# Side-chain substitutions in a minibinder for a Nocardia DUF5753 protein

The target is a DUF5753 domain-containing protein from Nocardia, and the sequence used here may cover just one domain of it. The binding site is largely helical, bordered by loops and strands, and mixes nonpolar side chains with charged ones.

Target sequence: MTAEQTEQAVGLASRAATARDEDGITPLGGLFSDAFNMYVGMERSTQRLTSYEVQVPGLLQTADYARALIGAFLHDGSAEEIEQRVRIRLNRQVAVTRKTCPVDLHVLLDEAALYRMVGGPKVMAAQHRYLADVSTRPNVTLRIHPYSAGYTRGILHGSFVLLDFGTNSKGLPSEPPVVYLDGGMSSDLYLERPEVVRRYTEMAEAIRQTALDEKTSRDLLRRVARSFDGDR

Starting binder, a helical minibinder of 73 residues: MREARRALRLIRQLVRARRYEIALDGLYDLVNYLYRLDDFSPDARRVMARASKLYMRAKRAYDAQQRRRRRRR

In silico complex, binder last:
Amino acid sequence: MTAEQTEQAVGLASRAATARDEDGITPLGGLFSDAFNMYVGMERSTQRLTSYEVQVPGLLQTADYARALIGAFLHDGSAEEIEQRVRIRLNRQVAVTRKTCPVDLHVLLDEAALYRMVGGPKVMAAQHRYLADVSTRPNVTLRIHPYSAGYTRGILHGSFVLLDFGTNSKGLPSEPPVVYLDGGMSSDLYLERPEVVRRYTEMAEAIRQTALDEKTSRDLLRRVARSFDGDR
Amino acid sequence: MREARRALRLIRQLVRARRYEIALDGLYDLVNYLYRLDDFSPDARRVMARASKLYMRAKRAYDAQQRRRRRRR
Repeated sequence: MTAEQTEQAVGLASRAATARDEDGITPLGGLFSDAFNMYVGMERSTQRLTSYEVQVPGLLQTADYARALIGAFLHDGSAEEIEQRVRIRLNRQVAVTRKTCPVDLHVLLDEAALYRMVGGPKVMAAQHRYLADVSTRPNVTLRIHPYSAGYTRGILHGSFVLLDFGTNSKGLPSEPPVVYLDGGMSSDLYLERPEVVRRYTEMAEAIRQTALDEKTSRDLLRRVARSFDGDR
Repeated sequence: MREARRALRLIRQLVRARRYEIALDGLYDLVNYLYRLDDFSPDARRVMARASKLYMRAKRAYDAQQRRRRRRR
């Protein structure tokens, strides 16, 4: 069988699988760039995900928080489009919540994310309670990087994600790690050169060393959640 | 999973042969299929990671090829 014949067979099999599962929702459909769709595939398959975030990460958003944020971004989007994007975002969270081999999630969250209003005080309070609660999972480590820590080396470059696919039985990486940078309105970047990955790994460690510990981070999240509940 | 591993091997051969457009289409479909499969075993996750990374490498190589072709024109 030639490479072309095999290519045709792969294409036909993929179309058949897609057609069978096309009952309204295709998580990697045309709503997102190819780069983001590949990121979602890696996110779902990685062993460890370490990130520095300046917003509540999508893997840890409540439905109401996600809806409010997506609605603001898609100002003139239909209600149906907004709900479709919410469902896709919530579906990504299976990576964290599944029983089988959940991702080992390490989030370094900039303190600014606690205060930037999304969806109003009620939504913010629920979001931050959820962050505190989910951070008690064995596979979730959440540390707040406080304003008082100042500019730790490298945070001025913005958010980044480190994907570590784990090791084989000989203790060697089974797949080389990747750095993902969400380019926003420009382009997403996948960086896999070892020297670049090492640099971002060192930056994540520097941020972690100046972040609050997990318990203090949870306490702060719960205090901020209560401040949004305030009746004055 | 056997068919996904076979597909990945064959698409990797297409990338080696610089058949990037067809390889990229196949990798997109393969990643989409694996995503919908909801199989989180180490093997399924390994194939997903390899397919997604191969896409990004092939995309960079394809884009570089297209830039060289434009400069010749």

All structures and outcomes here come from computation, and none has been measured in the lab. Each step makes substitutions in the current lead, initially the starting binder, and is compared with it.

## Step 1: F40H/R45K

With F40H/R45K, the design ranks worse. The binder's F40, in the loop between helices 2 and 3, rests against target R44, V94, R98 and T100. Histidine adds a hydrogen bond to R98 but loses V94 and T100. On binder helix 3, K45 gives up target C101 and keeps a positive charge near target R98. Lost nonpolar contact is a plausible cost, though either substitution could be responsible.

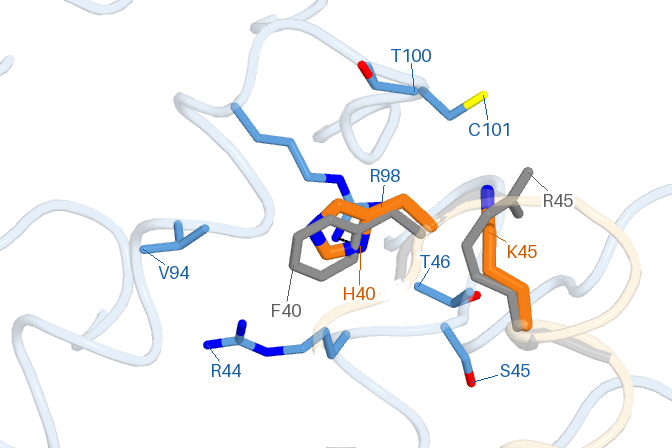
F40H/R45K near target R44, V94, R98 and C101, with old side chains in gray, new ones in orange and target residues in blue. Throughout, dashed lines are the polar contacts of just the one model drawn; some don't hold up in repeat predictions, and the text doesn't count them.

## Step 2: I22V/Y28M

I22V/Y28M leaves the ranking about where it was, and is not kept. The binder's Y28, on helix 2, hydrogen bonds to target N37 and the backbone of target L28. Methionine loses those bonds but still lies against target D34 and M38, suggesting that filling this space matters more than the hydroxyl. Binder V22 only grazes the target.

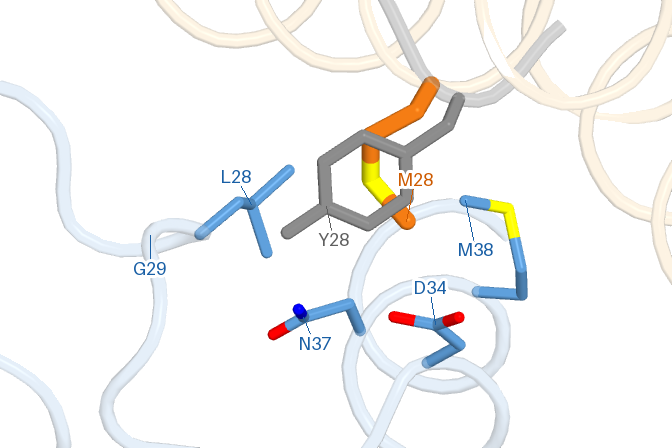
Y28M beside target L28, D34, N37 and M38.

## Step 3: L10A/V31A/R36K

The L10A/V31A/R36K variant ranks worse. On binder helix 2, A31 still meets target M38, with a smaller side chain than valine, while K36 gains a hydrogen bond to the backbone of target R20. Binder position 10, on helix 1, stays marginal. Thinner cover over M38 may be the problem, but no substitution is tested alone.

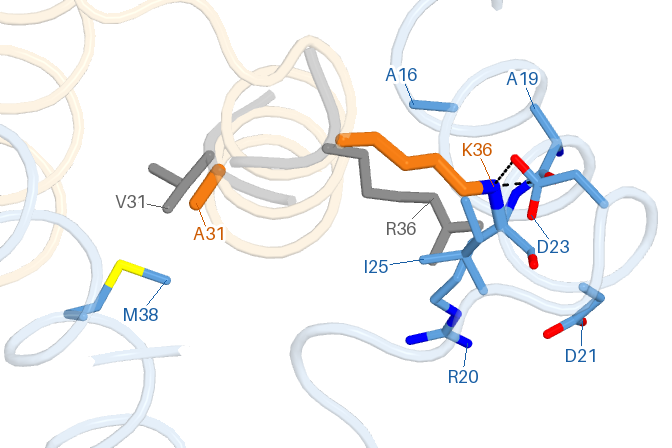
R36K and V31A, with target R20, D21, D23 and M38.

## Step 4: Y33F/R45M

Y33F/R45M makes no clear difference, so the current lead stands. The binder's ring at position 33 shifts from target A17 to A16. Binder M45 keeps arginine's contacts with target S45 and C101 without placing a charge near target R98. That looks favorable, yet removing the repulsion brings no evident gain in this pair.

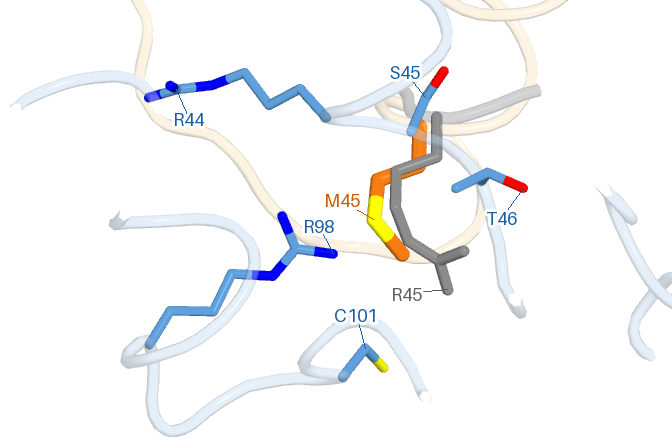
R45M among target S45, R98 and C101.

## Step 5: Y28M/R36A

Y28M/R36A ranks about level with the current lead and is set aside. Binder M28 again keeps target D34 and M38 while losing tyrosine's hydrogen bonds. The binder's R36 only skims an acidic stretch of the target, and alanine there touches target R20. Neither original side chain appears essential.

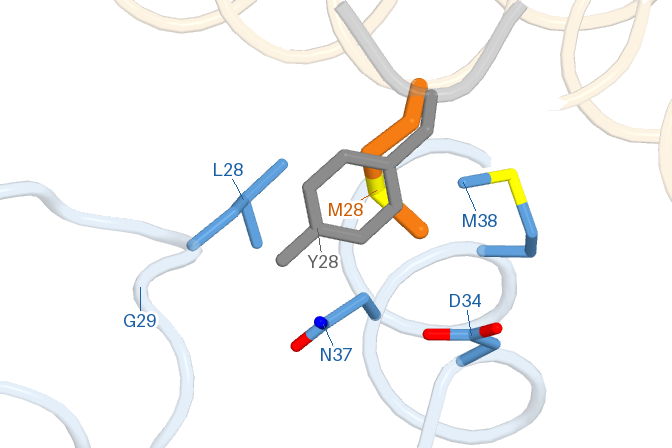
Y28M with target L28, G29, D34, N37 and M38.

## Step 6: I11L/Y55E

After I11L/Y55E, the binder ranks worse. Its Y55, on helix 3, covers target D34 and M38 and hydrogen bonds to D34. Glutamate retains only M38, and binder V31 loses its own contact with that methionine. Replacing a ring with a negative charge near an aspartate is the likelier cause, since binder L11 hardly reaches the target.

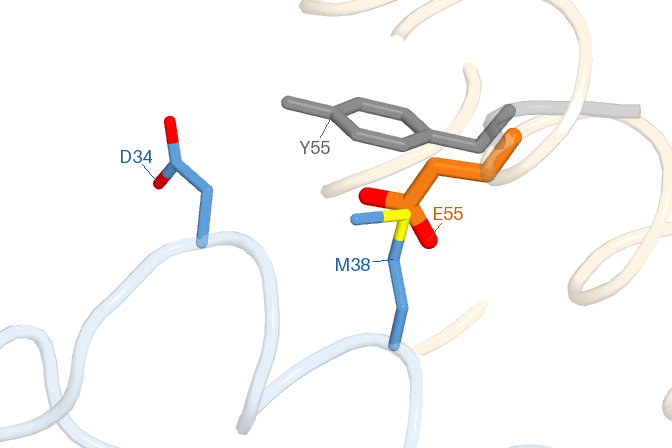
Y55E next to target D34 and M38.

## Step 7: L10M/Y35L

L10M/Y35L also ranks worse. The binder's Y35, on helix 2, lies across target P27, V40 and R44 and hydrogen bonds to R44. Leucine keeps V40 and R44, bonding to the latter through the backbone, and trades P27 for target L28 and G41. The salt bridge from binder D38 to R44 disappears too. Binder M10 gains contact with target Q8 and A9, so the missing tyrosine seems the stronger suspect.

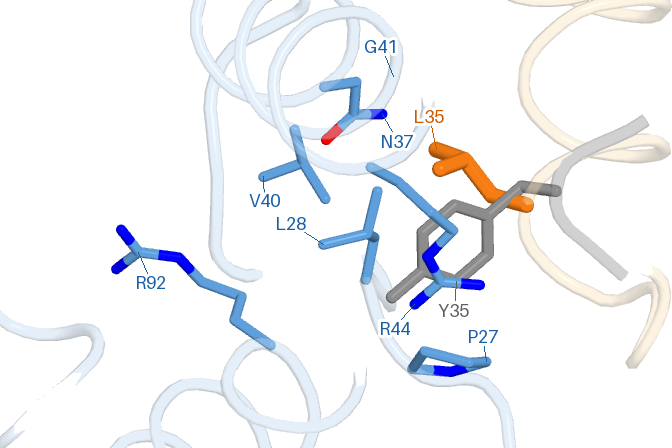
Y35L among target P27, L28, V40, G41 and R44.

## Step 8: L10V/V31S/R45K

Combining L10V/V31S/R45K gives a design that ranks far worse. Binder S31 puts a small polar group against target M38, and binder K45 again loses target C101 while staying close to the like charge of R98. Binder V10 picks up target M1 and A9, but contacts from binder Y28, Y35 and F40 thin out. The loss may reflect several changes acting together.

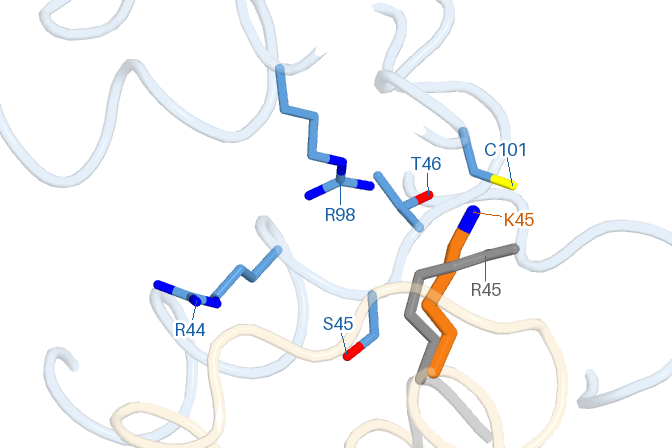
R45K near target S45, R98 and C101.

## Step 9: Y35E/R60L

Y35E/R60L ranks far worse than the current lead. Binder E35 makes only glancing contact with the patch tyrosine filled, even with the opposite charge of target R44 nearby. On binder helix 3, L60 loses arginine's salt bridge to target E192 and finds no lasting replacement. Two separate parts of the interface weaken at once, so the blame cannot be divided.

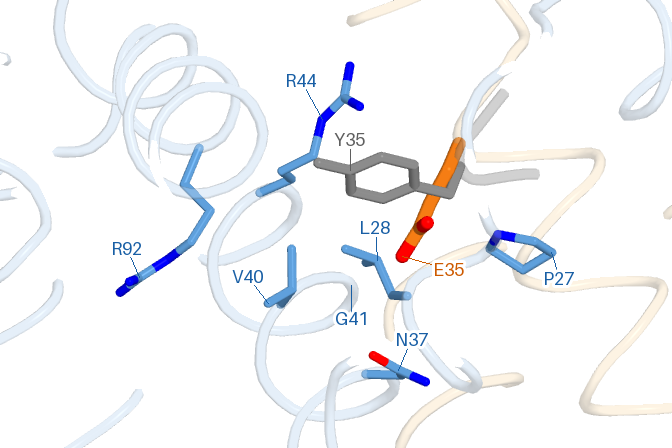
Y35E with target P27, L28, V40 and R44.

## Step 10: K53N/M56F

K53N/M56F ranks better and becomes the current lead. Both positions are on binder helix 3. F56 keeps methionine's contacts with target A35, M38 and Y190 and extends to Y39, M42 and Y180, surroundings that suit an aromatic ring. Binder N53 gives up lysine's salt bridge to target E175 but hydrogen bonds to Y190, while binder R57 now pairs with E175. Fuller nonpolar packing and the new hydrogen bond could both contribute.

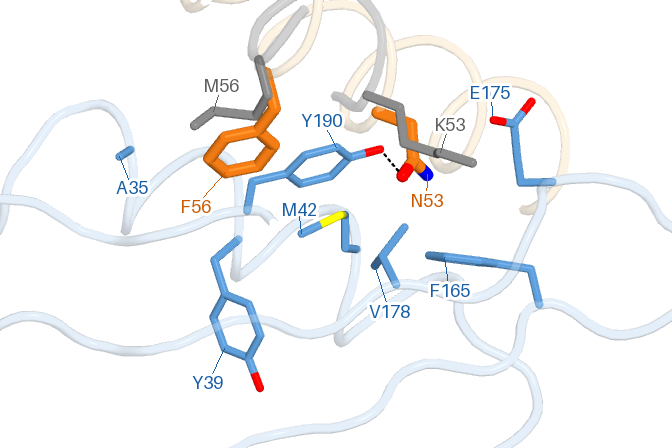
K53N/M56F with target A35, Y39, M42, F165, E175 and Y190.

## Step 11: R45Q/R46M

The ranking is essentially unchanged by R45Q/R46M, and neither substitution is retained. Binder Q45 sheds the charge near target R98 and hydrogen bonds to the backbone of target R44, but no longer rests on S45 and C101. These effects may cancel. Binder position 46 stays at the fringe, near target S174.

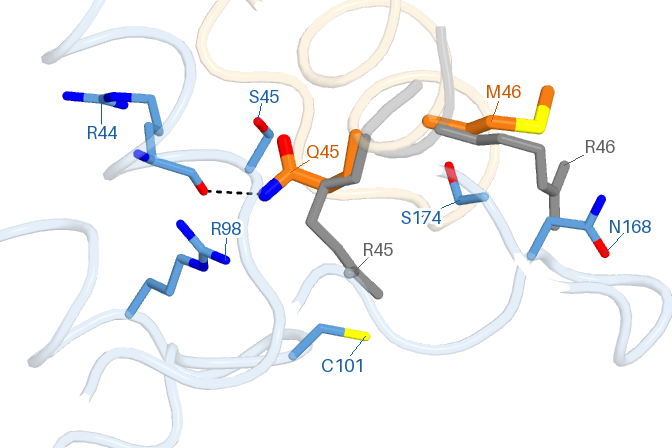
R45Q/R46M near target R44, S45, R98, C101 and S174.

## Step 12: N32A/D38E/S52A

With N32A/D38E/S52A the design ranks better, and all three carry forward. On binder helix 2, position 32 switches from target R20 to the nonpolar L28, which binder Y28 and Y35 now also engage. Binder A52, like serine before it, sits lightly over target M38, G41 and M42, where dropping a hydroxyl may help. In the binder's loop, E38 loses the salt bridge to target R44, so that pairing appears dispensable. No one substitution can claim the gain.

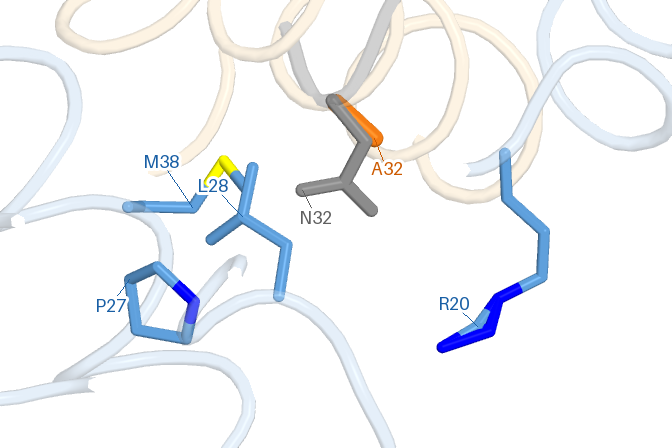
N32A beside target R20, P27, L28 and M38.

## Step 13: A49T/Y55I

A49T/Y55I ranks far worse, and the binder can no longer be placed reliably on the target. In the current lead, binder A49 sits against target F165 with its backbone bonded to target S45, and binder Y55 covers target M38. Threonine and isoleucine both branch at the beta carbon, which could crowd the interface or strain helix 3, but there are no dependable new contacts to check this against.

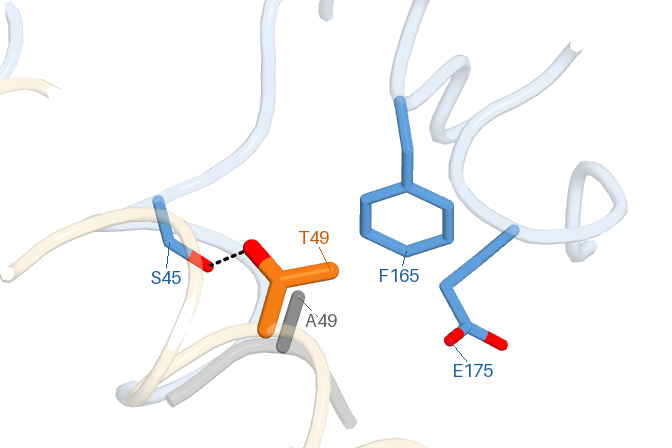
A49T near target S45, F165 and E175.

## Step 14: Y33K/A52L

The binder carrying Y33K/A52L ranks far worse as well. Its K33 exchanges a ring's contact with target A16 for a positive charge near target R15. Binder L52 makes fuller contact with target M38, G41 and M42, while the contacts of binder helix 1 rearrange. Repulsion, or a leucine too large for the gap, could be shifting the binder.

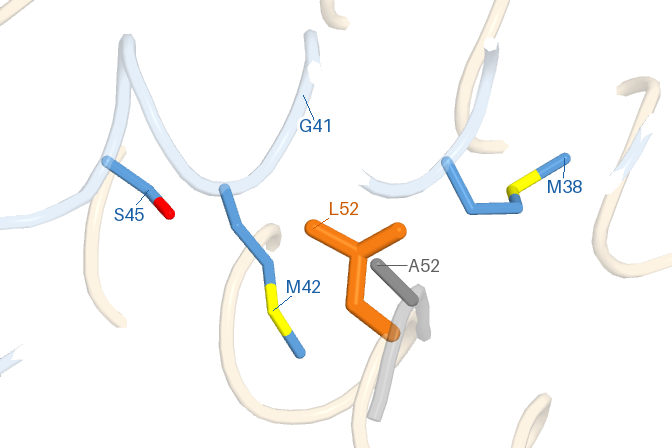
A52L against target M38, G41, M42 and S45.

## Step 15: R45L/Y55W

R45L/Y55W ranks better and takes over as the current lead. Binder L45 keeps target S45 and lies against R98, where arginine had brought a like charge. Binder W55 spreads over target D34, A35 and M38, whereas tyrosine in the previous lead reached only M38. Since methionine and glutamine at position 45 came with no clear gain, the larger ring may be the main contributor, though the two are not separated.

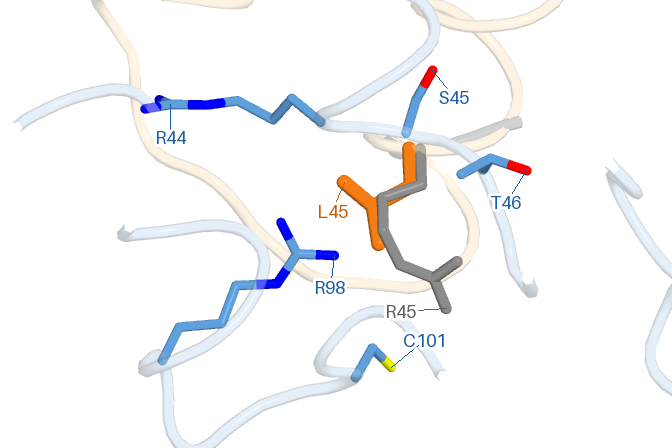
R45L among target R44, S45, R98 and C101.

## The final design

The best design overall comes from step 15 and carries N32A/D38E/R45L/S52A/K53N/Y55W/M56F. It ranks far better than the starting binder, and its interface is predicted with confidence.

Final sequence: MREARRALRLIRQLVRARRYEIALDGLYDLVAYLYRLEDFSPDALRVMARAANLWFRAKRAYDAQQRRRRRRR

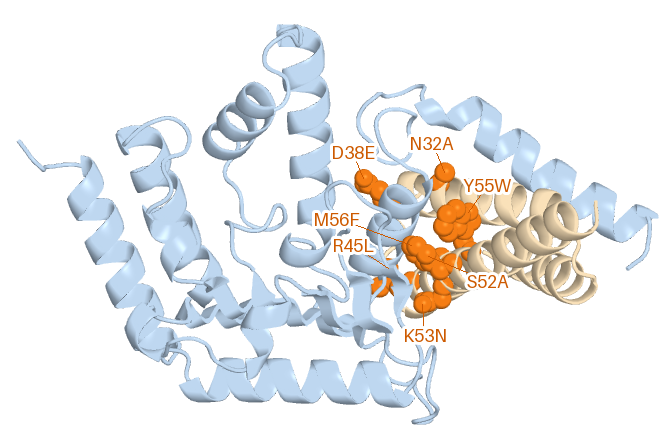
The whole final complex, with the target in pale blue, the binder in pale orange and side chains that differ from the start as orange spheres.

## What this target wants from a binder

The predictions favor broad nonpolar cover around target M38: phenylalanine at binder position 56, tryptophan at 55, valine at 31, and tyrosine or methionine at 28. Around target R44 they favor the binder's Y35 and F40, with an uncharged residue such as leucine at 45, near target R98. Alanine suits binder positions 32, 49 and 52. Polar contacts complete the modelled interface, with binder N53 bonding to target Y190, and binder R57 and R60 pairing with the target's acidic E175 and E192 patch.

The predictions disfavor lysine at binder positions 33 and 45, near target arginines, and glutamate at 35 or 55. They also argue against shrinking binder V31, enlarging A49 or A52, and giving up the rings at 35, 40 and 55. Because every substitution was tested alongside others, these preferences are inferences from combinations.